The target is a Tox-PL-2 domain-containing protein from Neolewinella lacunae, and the sequence used here may be a single domain of it.

Target sequence: MQEWHNFLVGGLGVVVHNNYGVLQNIIDGISDATKQYHKKYMCKEYGTALREYLIQNGEANPKAVIFRLFDMNGNRAQMRIYHNGEEIATNGLHVGTPINGKMFDNMNPNGMDVDEWLSKFEYPPHLKLKPDVIDASQVINSFY

The site is mostly loop. One target stretch runs from D71 to E86 and includes M79 and the strand residue Y82. Another leaves a short helix at L118–K120 and continues through E122, Y123, P124, P125 and H126. The binder is an 84-residue miniprotein that meets this surface with its strands and adjoining loops.

Starting binder: MKVSVRLYPKTKSAEKVKEKLYRLSVEIADDINPKKAFKRFKKELPDLGVEIKKVEKGKVNGVTYLTIFLEFKGKKYRAFAVFT

In silico complex, binder last:
Amino acid sequence: MQEWHNFLVGGLGVVVHNNYGVLQNIIDGISDATKQYHKKYMCKEYGTALREYLIQNGEANPKAVIFRLFDMNGNRAQMRIYHNGEEIATNGLHVGTPINGKMFDNMNPNGMDVDEWLSKFEYPPHLKLKPDVIDASQVINSFY
Amino acid sequence: MKVSVRLYPKTKSAEKVKEKLYRLSVEIADDINPKKAFKRFKKELPDLGVEIKKVEKGKVNGVTYLTIFLEFKGKKYRAFAVFT
Repeated sequence: MQEWHNFLVGGLGVVVHNNYGVLQNIIDGISDATKQYHKKYMCKEYGTALREYLIQNGEANPKAVIFRLFDMNGNRAQMRIYHNGEEIATNGLHVGTPINGKMFDNMNPNGMDVDEWLSKFEYPPHLKLKPDVIDASQVINSFY
Repeated sequence: MKVSVRLYPKTKSAEKVKEKLYRLSVEIADDINPKKAFKRFKKELPDLGVEIKKVEKGKVNGVTYLTIFLEFKGKKYRAFAVFT
């Protein structure tokens, strides 16, 4: 039941489940483990550092979520994405790591409530932003 | 020609701003020029308490859009006007 709660919220109709039940002392160390990537345009680097940290702390197969812009014909839309008032991507792609109901990314390195975080995306009305839940080890190979 | 407008953040107080941006975008749809759009929006929107900061034109997958940067009630907003 708790796992489904994390999936049922968000302005994008996204259901996201992964990385649940992580101990608070591990969460408290995320910011330091990722500190060099708390910068714009470093979502892949942040996600990679966070994956490595989670593995070192007992998470066997961390999940990440790639967000991709598409047009209504199902083609990728490679353009800027804004989130919480900031430009966060130039190519229609972003990645975050949901842990215990919070989304962690380079722009929110201490996590933001998943519902709140999803509601902060800004993009043109003729496009759709689609989530893709993947093994965090595969983000680099899937970031297109 | 179809025009769609989305304004961020989504606030009830800014609904009239979104509606005015839609109507102005329809009027310029025949010649989508970001400098002309900026001048037009800057002329027409102060009555609503809006300050237009910048207008940029983009194109993605053959579809033209404007990104409109503005302030309203002391807050920064961003609008997208899409021309299909």

All structures and outcomes here are computed predictions, untested by experiment. Each mutant is built on and compared with the template, meaning the best design so far. Swaps always refer to the binder.

## Mutant 1: K10E, R78I, V82A

Binder K10 is a loop residue with no lasting hold on the target. On strand 4, R78 lies against target Y82, hydrogen-bonds to the G85 backbone and forms a salt bridge with E122, while binder V82 rests on target P125 and H126. Given these swaps, the model would expect improved binding, and the mutant becomes the template.

E10 also stays clear, I78 lies against target Y82 and G85, and A82 keeps the valine's partners. Binder R6 gains a hydrogen bond to the target's P124 backbone, Y65 reaches P124, and F69 reaches Y82. More compact side chains may let the sheet settle closer, though no single swap can be credited.

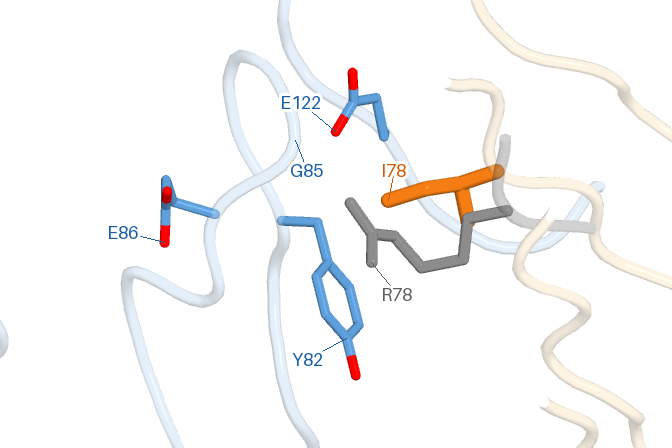
R78I beside target Y82, G85, E86 and E122, with the old side chain gray, the new one orange and target residues blue. Each close-up shows one of several predicted models, with close polar atoms joined by dashes; the text follows the consensus of the predictions, so the two can differ.

## Mutant 2: Y77R

Binder Y77, on strand 4, has no persistent target contact. Y77R appears, in the prediction, to improve binding and is carried forward.

The arginine finds no stable partner either, and binder R6 loses its bond to the target's P124 backbone. The contacts do not explain the gain.

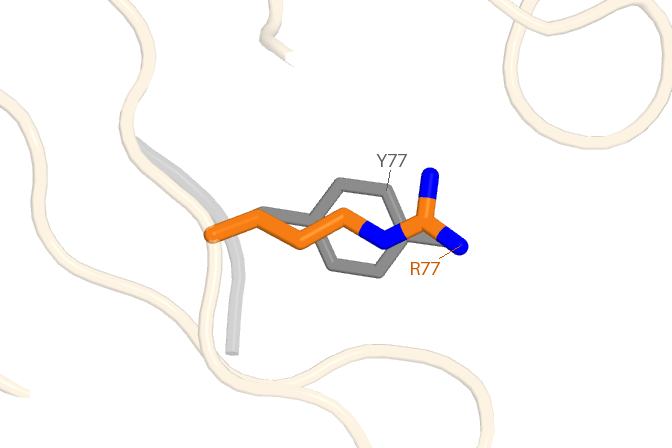
Y77R, with no target residue close enough to be drawn.

## Mutant 3: I78V

Binder I78 sits against target Y82 and G85. I78V is a large predicted loss for binding.

Valine touches target E122 in place of those residues, and target H126 trades binder T84 for Y65. Valine is only one carbon smaller, so isoleucine's extra reach probably matters for covering the Y82–G85 patch.

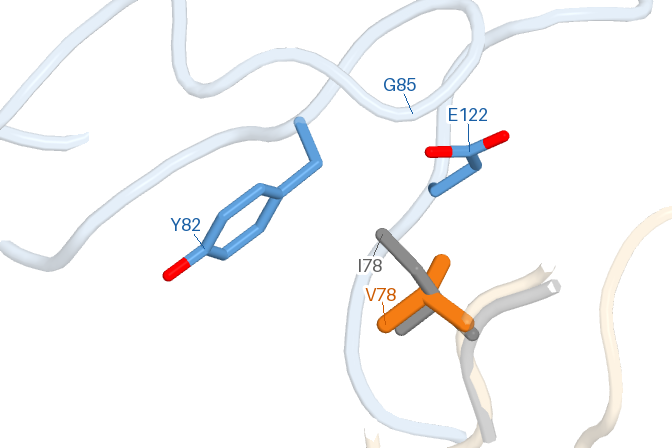
I78V with target Y82, G85 and E122.

## Mutant 4: V60L

Binder V60, on strand 2, nestles against target A77 and M79. The V60L mutant's computed binding is much weaker than the template's.

Leucine has the same partners, so the contacts offer no clear cause. Its greater length may crowd the spot, or valine's beta-branched shape may suit the strand better.

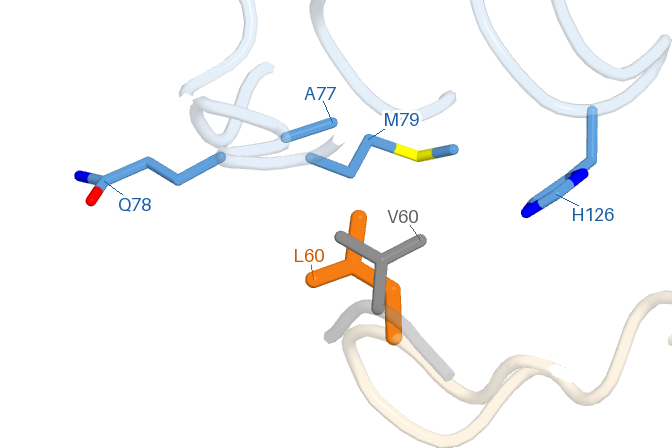
V60L with target A77, Q78, M79 and H126.

## Mutant 5: S4E

Binder S4, on strand 1, touches target P125. The S4E mutant is predicted to bind about as well as the template, which stays unchanged.

Glutamate still touches P125 and adds no partner. The position seems to have room for a longer, charged side chain without rewarding it.

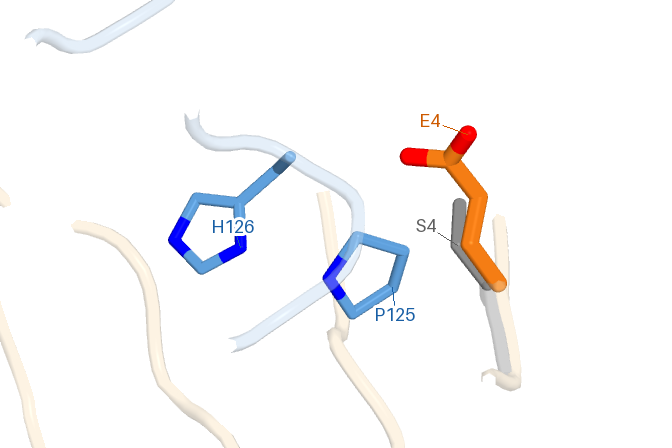
S4E with target P125 and H126.

## Mutant 6: N61K

Binder N61, in a loop, hydrogen-bonds to target D71 and the backbone of target R76. Incorporating N61K is expected to reduce affinity sharply.

Lysine leans against D71, but both hydrogen bonds disappear and no salt bridge forms. Target H126 again exchanges binder T84 for Y65. A short amide that both donates and accepts hydrogen bonds probably fits this loop better than a long, flexible cation, even beside an aspartate.

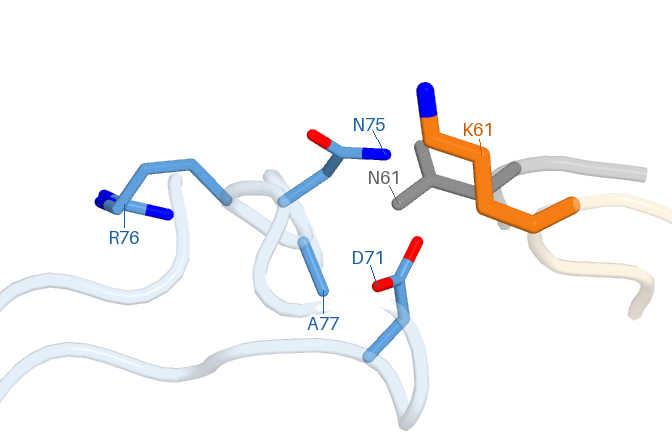
N61K with target D71, N75, R76 and A77.

## Mutant 7: F69Y

Binder F69, on strand 3, lies against target Y82. Given F69Y, the model would expect diminished binding.

The added hydroxyl brings a hydrogen bond to Y82 in place of the nonpolar contact. That bond may not repay the lost ring contact and the cost of taking the hydroxyl out of water.

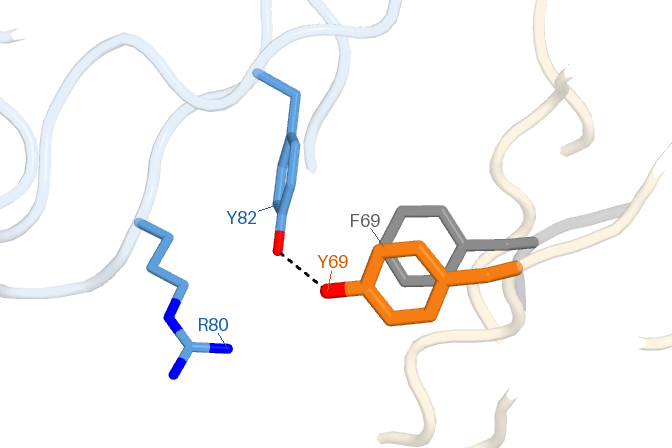
F69Y with target R80 and Y82.

## Mutant 8: V5T, Y8K, V60A

Binder V5, on strand 1, only grazes target P125. Y8, in the following loop, rests on target E122 and hydrogen-bonds to the Y123 backbone, and V60 covers target A77 and M79. Together, the swaps appear to impair predicted binding severely.

The model cannot place this mutant reliably, so there are no new contacts to read. Losing the tyrosine and shrinking V60 could weaken separate parts of the interface, but the blame cannot be divided.

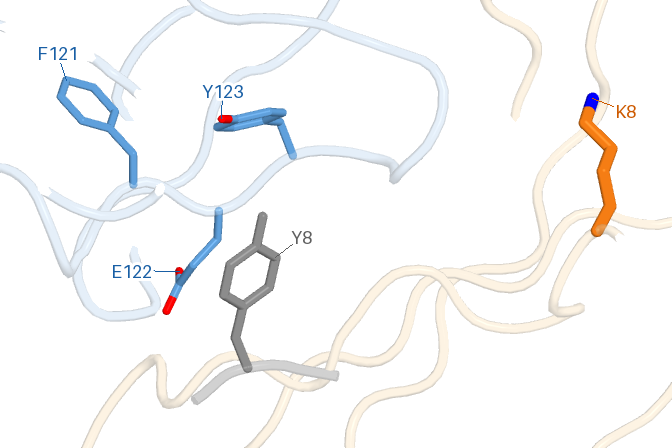
Y8K laid onto the template's pose, with target F121, E122 and Y123.

## Mutant 9: Y8P

Binder Y8, which meets target E122 and the Y123 backbone, now changes alone. Y8P is a major loss for modelled binding.

No dependable bound arrangement emerges. Proline has no hydrogen-bond donor for the target backbone, and its ring may also force the binder loop into another shape.

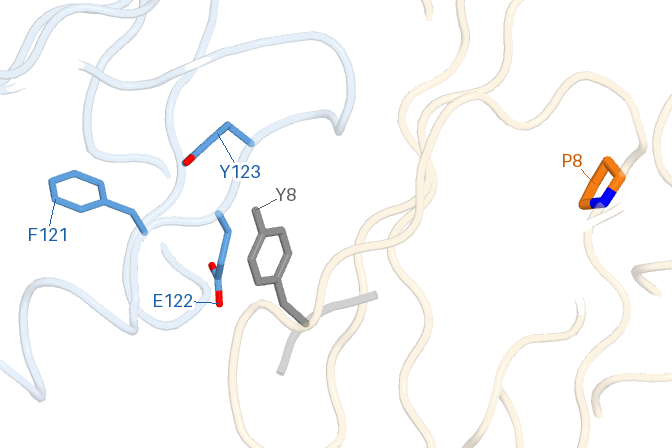
Y8P laid onto the template's pose, with target F121, E122 and Y123.

## Mutant 10: Y8R

The swap again replaces the binder tyrosine beside target E122 and Y123. For Y8R, computed binding is stronger than the template's, and this mutant becomes the new template.

R8 hydrogen-bonds to the backbone of target L118, S119 and F121 and lies along S119. Binder R6 now touches target Y123 and recovers its bond to the P124 backbone, while binder K76 forms a salt bridge with target E86. Arginine's guanidinium can donate to several carbonyls at once, which likely suits the end of the target helix. Lysine's smaller head group would do this less well, though it was tried only alongside other swaps.

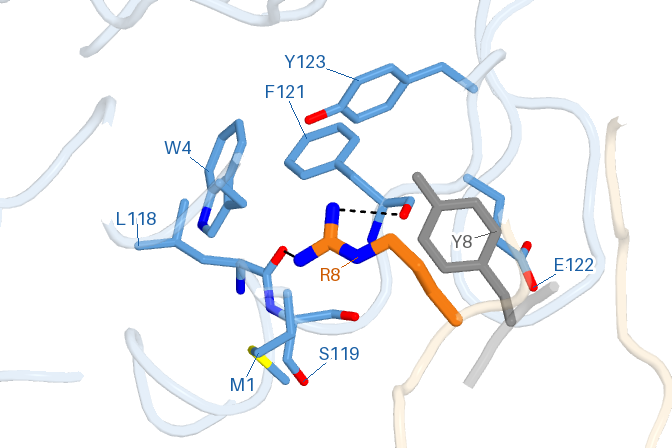
Y8R with target M1, W4, L118, S119, F121, E122 and Y123.

## Mutant 11: E10Q, Y65R, A82H

Binder E10 remains off the interface. Y65, on strand 3, lies against target M79 and P124, and A82 meets target P125 and H126. This mutant is predicted to bind far less avidly than the template.

Its placement on the target is uncertain. Arginine brings charge to a nonpolar patch and histidine adds bulk beside P125, so either could be responsible, but neither is isolated.

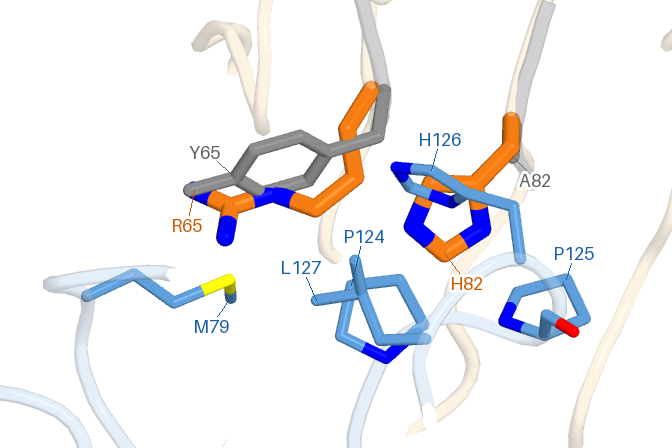
Y65R and A82H laid onto the template's pose, with target M79, P124, P125, H126 and L127.

## Mutant 12: P9K, Y65W, F69A

Binder P9, in a loop, brushes target S119 and K120. Y65 covers target M79 and P124, and F69 meets target Y82. Incorporating these swaps is expected to reduce affinity.

K9 only skims target M1. W65 keeps the tyrosine's partners and adds H126, but binder V60 loses target M79, and A69 no longer reaches Y82. The larger ring may displace V60 while alanine leaves a gap, and removing proline could loosen the loop carrying R8. These effects cannot be separated.

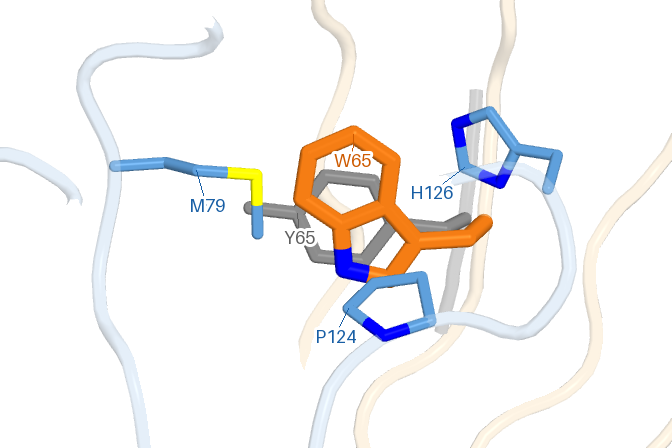
Y65W with target M79, P124 and H126.

## Mutant 13: N61Y, R77W, A82T

Binder N61 bonds to target D71 and the R76 backbone, R77 has only a glancing contact with target E122, and A82 sits against target P125 and H126. Given these swaps, the model would expect greatly diminished binding.

It finds no trustworthy complex. Losing the asparagine is a plausible cause, since N61K alone was also predicted to be very costly, but the other swaps may contribute.

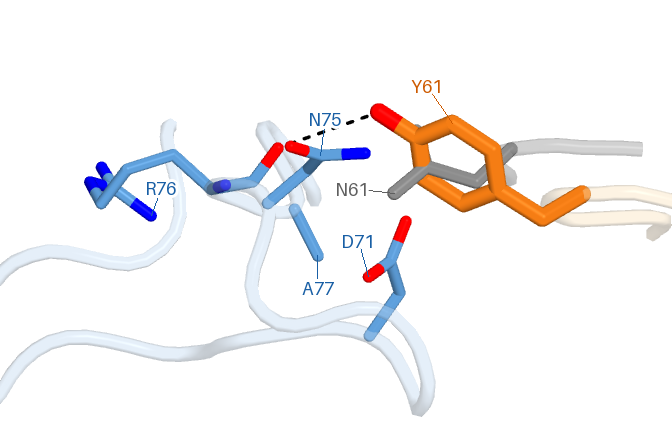
N61Y with target D71, N75, R76 and A77.

## Mutant 14: R6Y

Binder R6, on strand 1, hydrogen-bonds to the backbone of target Y123 and P124 and lies along Y123 and P125. R6Y appears to impair binding in the model.

Tyrosine touches target W4, E122 and P125 and bonds to the F121 backbone instead. These new contacts apparently do not make up for arginine's hold on the Y123–P124 backbone, which a lone hydroxyl would struggle to reproduce.

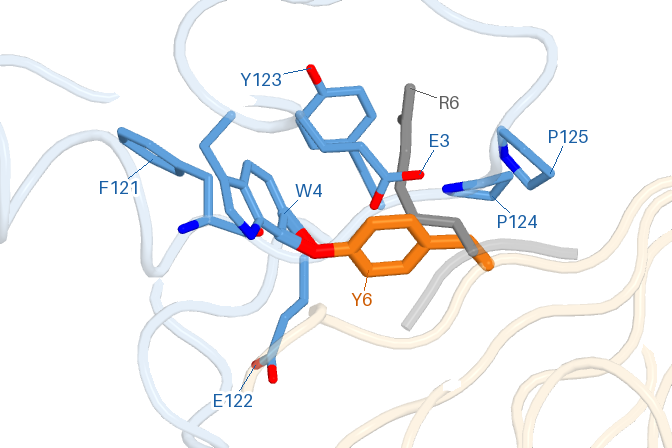
R6Y with target E3, W4, F121, E122, Y123, P124 and P125.

## Mutant 15: K76R

Binder K76, on strand 4, forms a salt bridge with target E86. K76R is a large predicted loss for binding.

The model no longer settles on a reliable binding position, although the charge is preserved. The broader guanidinium may be hard to accommodate, but there are no contacts to confirm this.

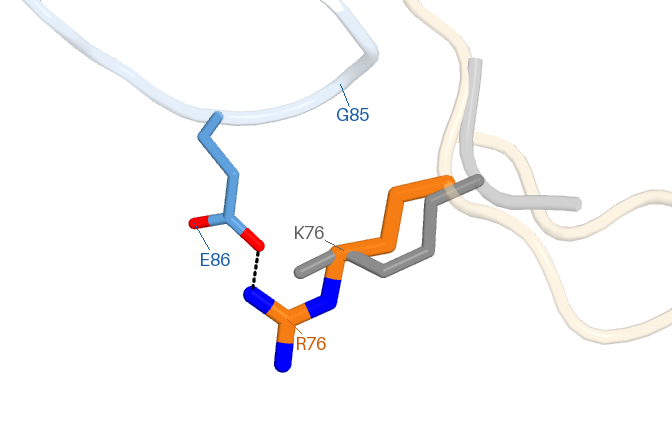
K76R with target G85 and E86.

## Mutant 16: R8W, R77N, I78Y

Binder R8 bonds to the backbone of target L118, S119 and F121, and R77 lightly brushes target E122. I78 contacts target Y82, G85 and E122, with a backbone hydrogen bond to E122. Computed binding for this mutant is far weaker than the template's.

The model cannot dock it with any certainty. Tryptophan cannot match arginine's spread of hydrogen bonds, and tyrosine may overfill the space at 78, though no swap can be singled out.

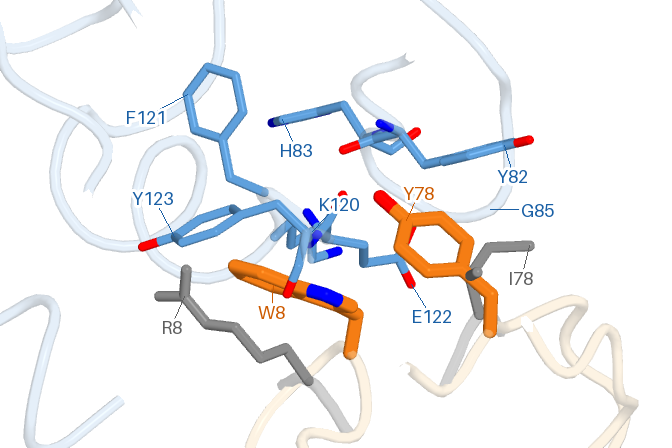
R8W and I78Y laid onto the template's pose, with target Y82, H83, G85, K120, F121, E122 and Y123.

## Mutant 17: K76T

The swap replaces the binder lysine that pairs with target E86. The K76T mutant is predicted to bind about as well as the template, which is retained.

Threonine gives up the salt bridge and rests against target G85. The ion pair thus seems dispensable, and the trouble with K76R more likely reflects arginine's shape than a need for lysine.

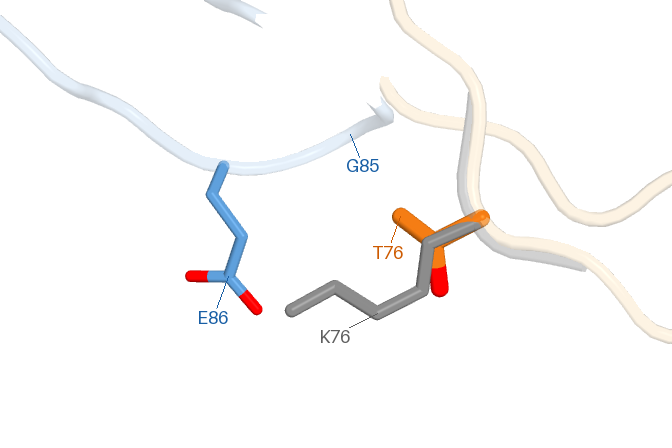
K76T with target G85 and E86.

## The resulting design

The best design is mutant 10, which carries Y8R, K10E, Y77R, R78I and V82A. It is predicted to bind far better than the starting binder, and the model is confident in its interface.

Final binder: MKVSVRLRPETKSAEKVKEKLYRLSVEIADDINPKKAFKRFKKELPDLGVEIKKVEKGKVNGVTYLTIFLEFKGKKRIAFAAFT

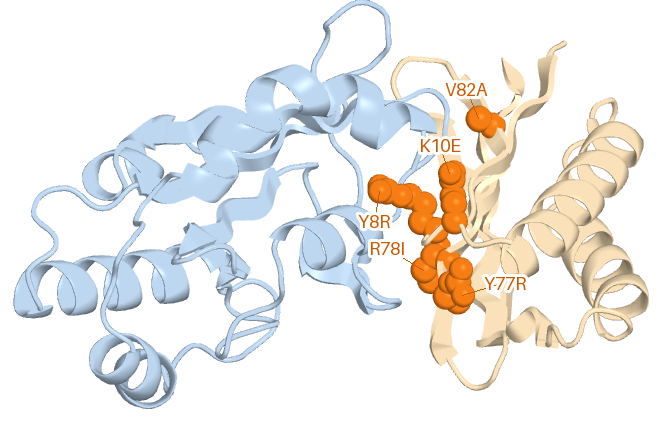
The whole final complex, with the target pale blue, the binder pale orange and side chains that differ from the start as orange spheres.

## What this target wants

The predictions favor well-placed hydrogen-bond donors facing the target's exposed backbone: arginine at binder position 8 for L118, S119 and F121, and arginine at 6 for Y123 and P124. They also favor asparagine at 61 for target D71 and the R76 backbone.

Between these polar anchors, the model prefers closely fitted, largely nonpolar side chains. Binder I78 and F69 suit target Y82, and V60 suits target A77 and M79. Binder Y65, F80 and A82 cover the stretch around target P124 and P125, though F80 was never varied and the other two changed only in combination. Arginine at 77 is preferred to tyrosine for reasons the contacts leave open, while position 4 tolerates glutamate and 76 tolerates threonine.

The predictions argue against proline at 8, tyrosine at 6, lysine at 61, and several seemingly conservative swaps: I78V, V60L, F69Y and K76R. On this surface, side-chain shape and hydrogen-bond geometry appear to count for more than pairing opposite charges.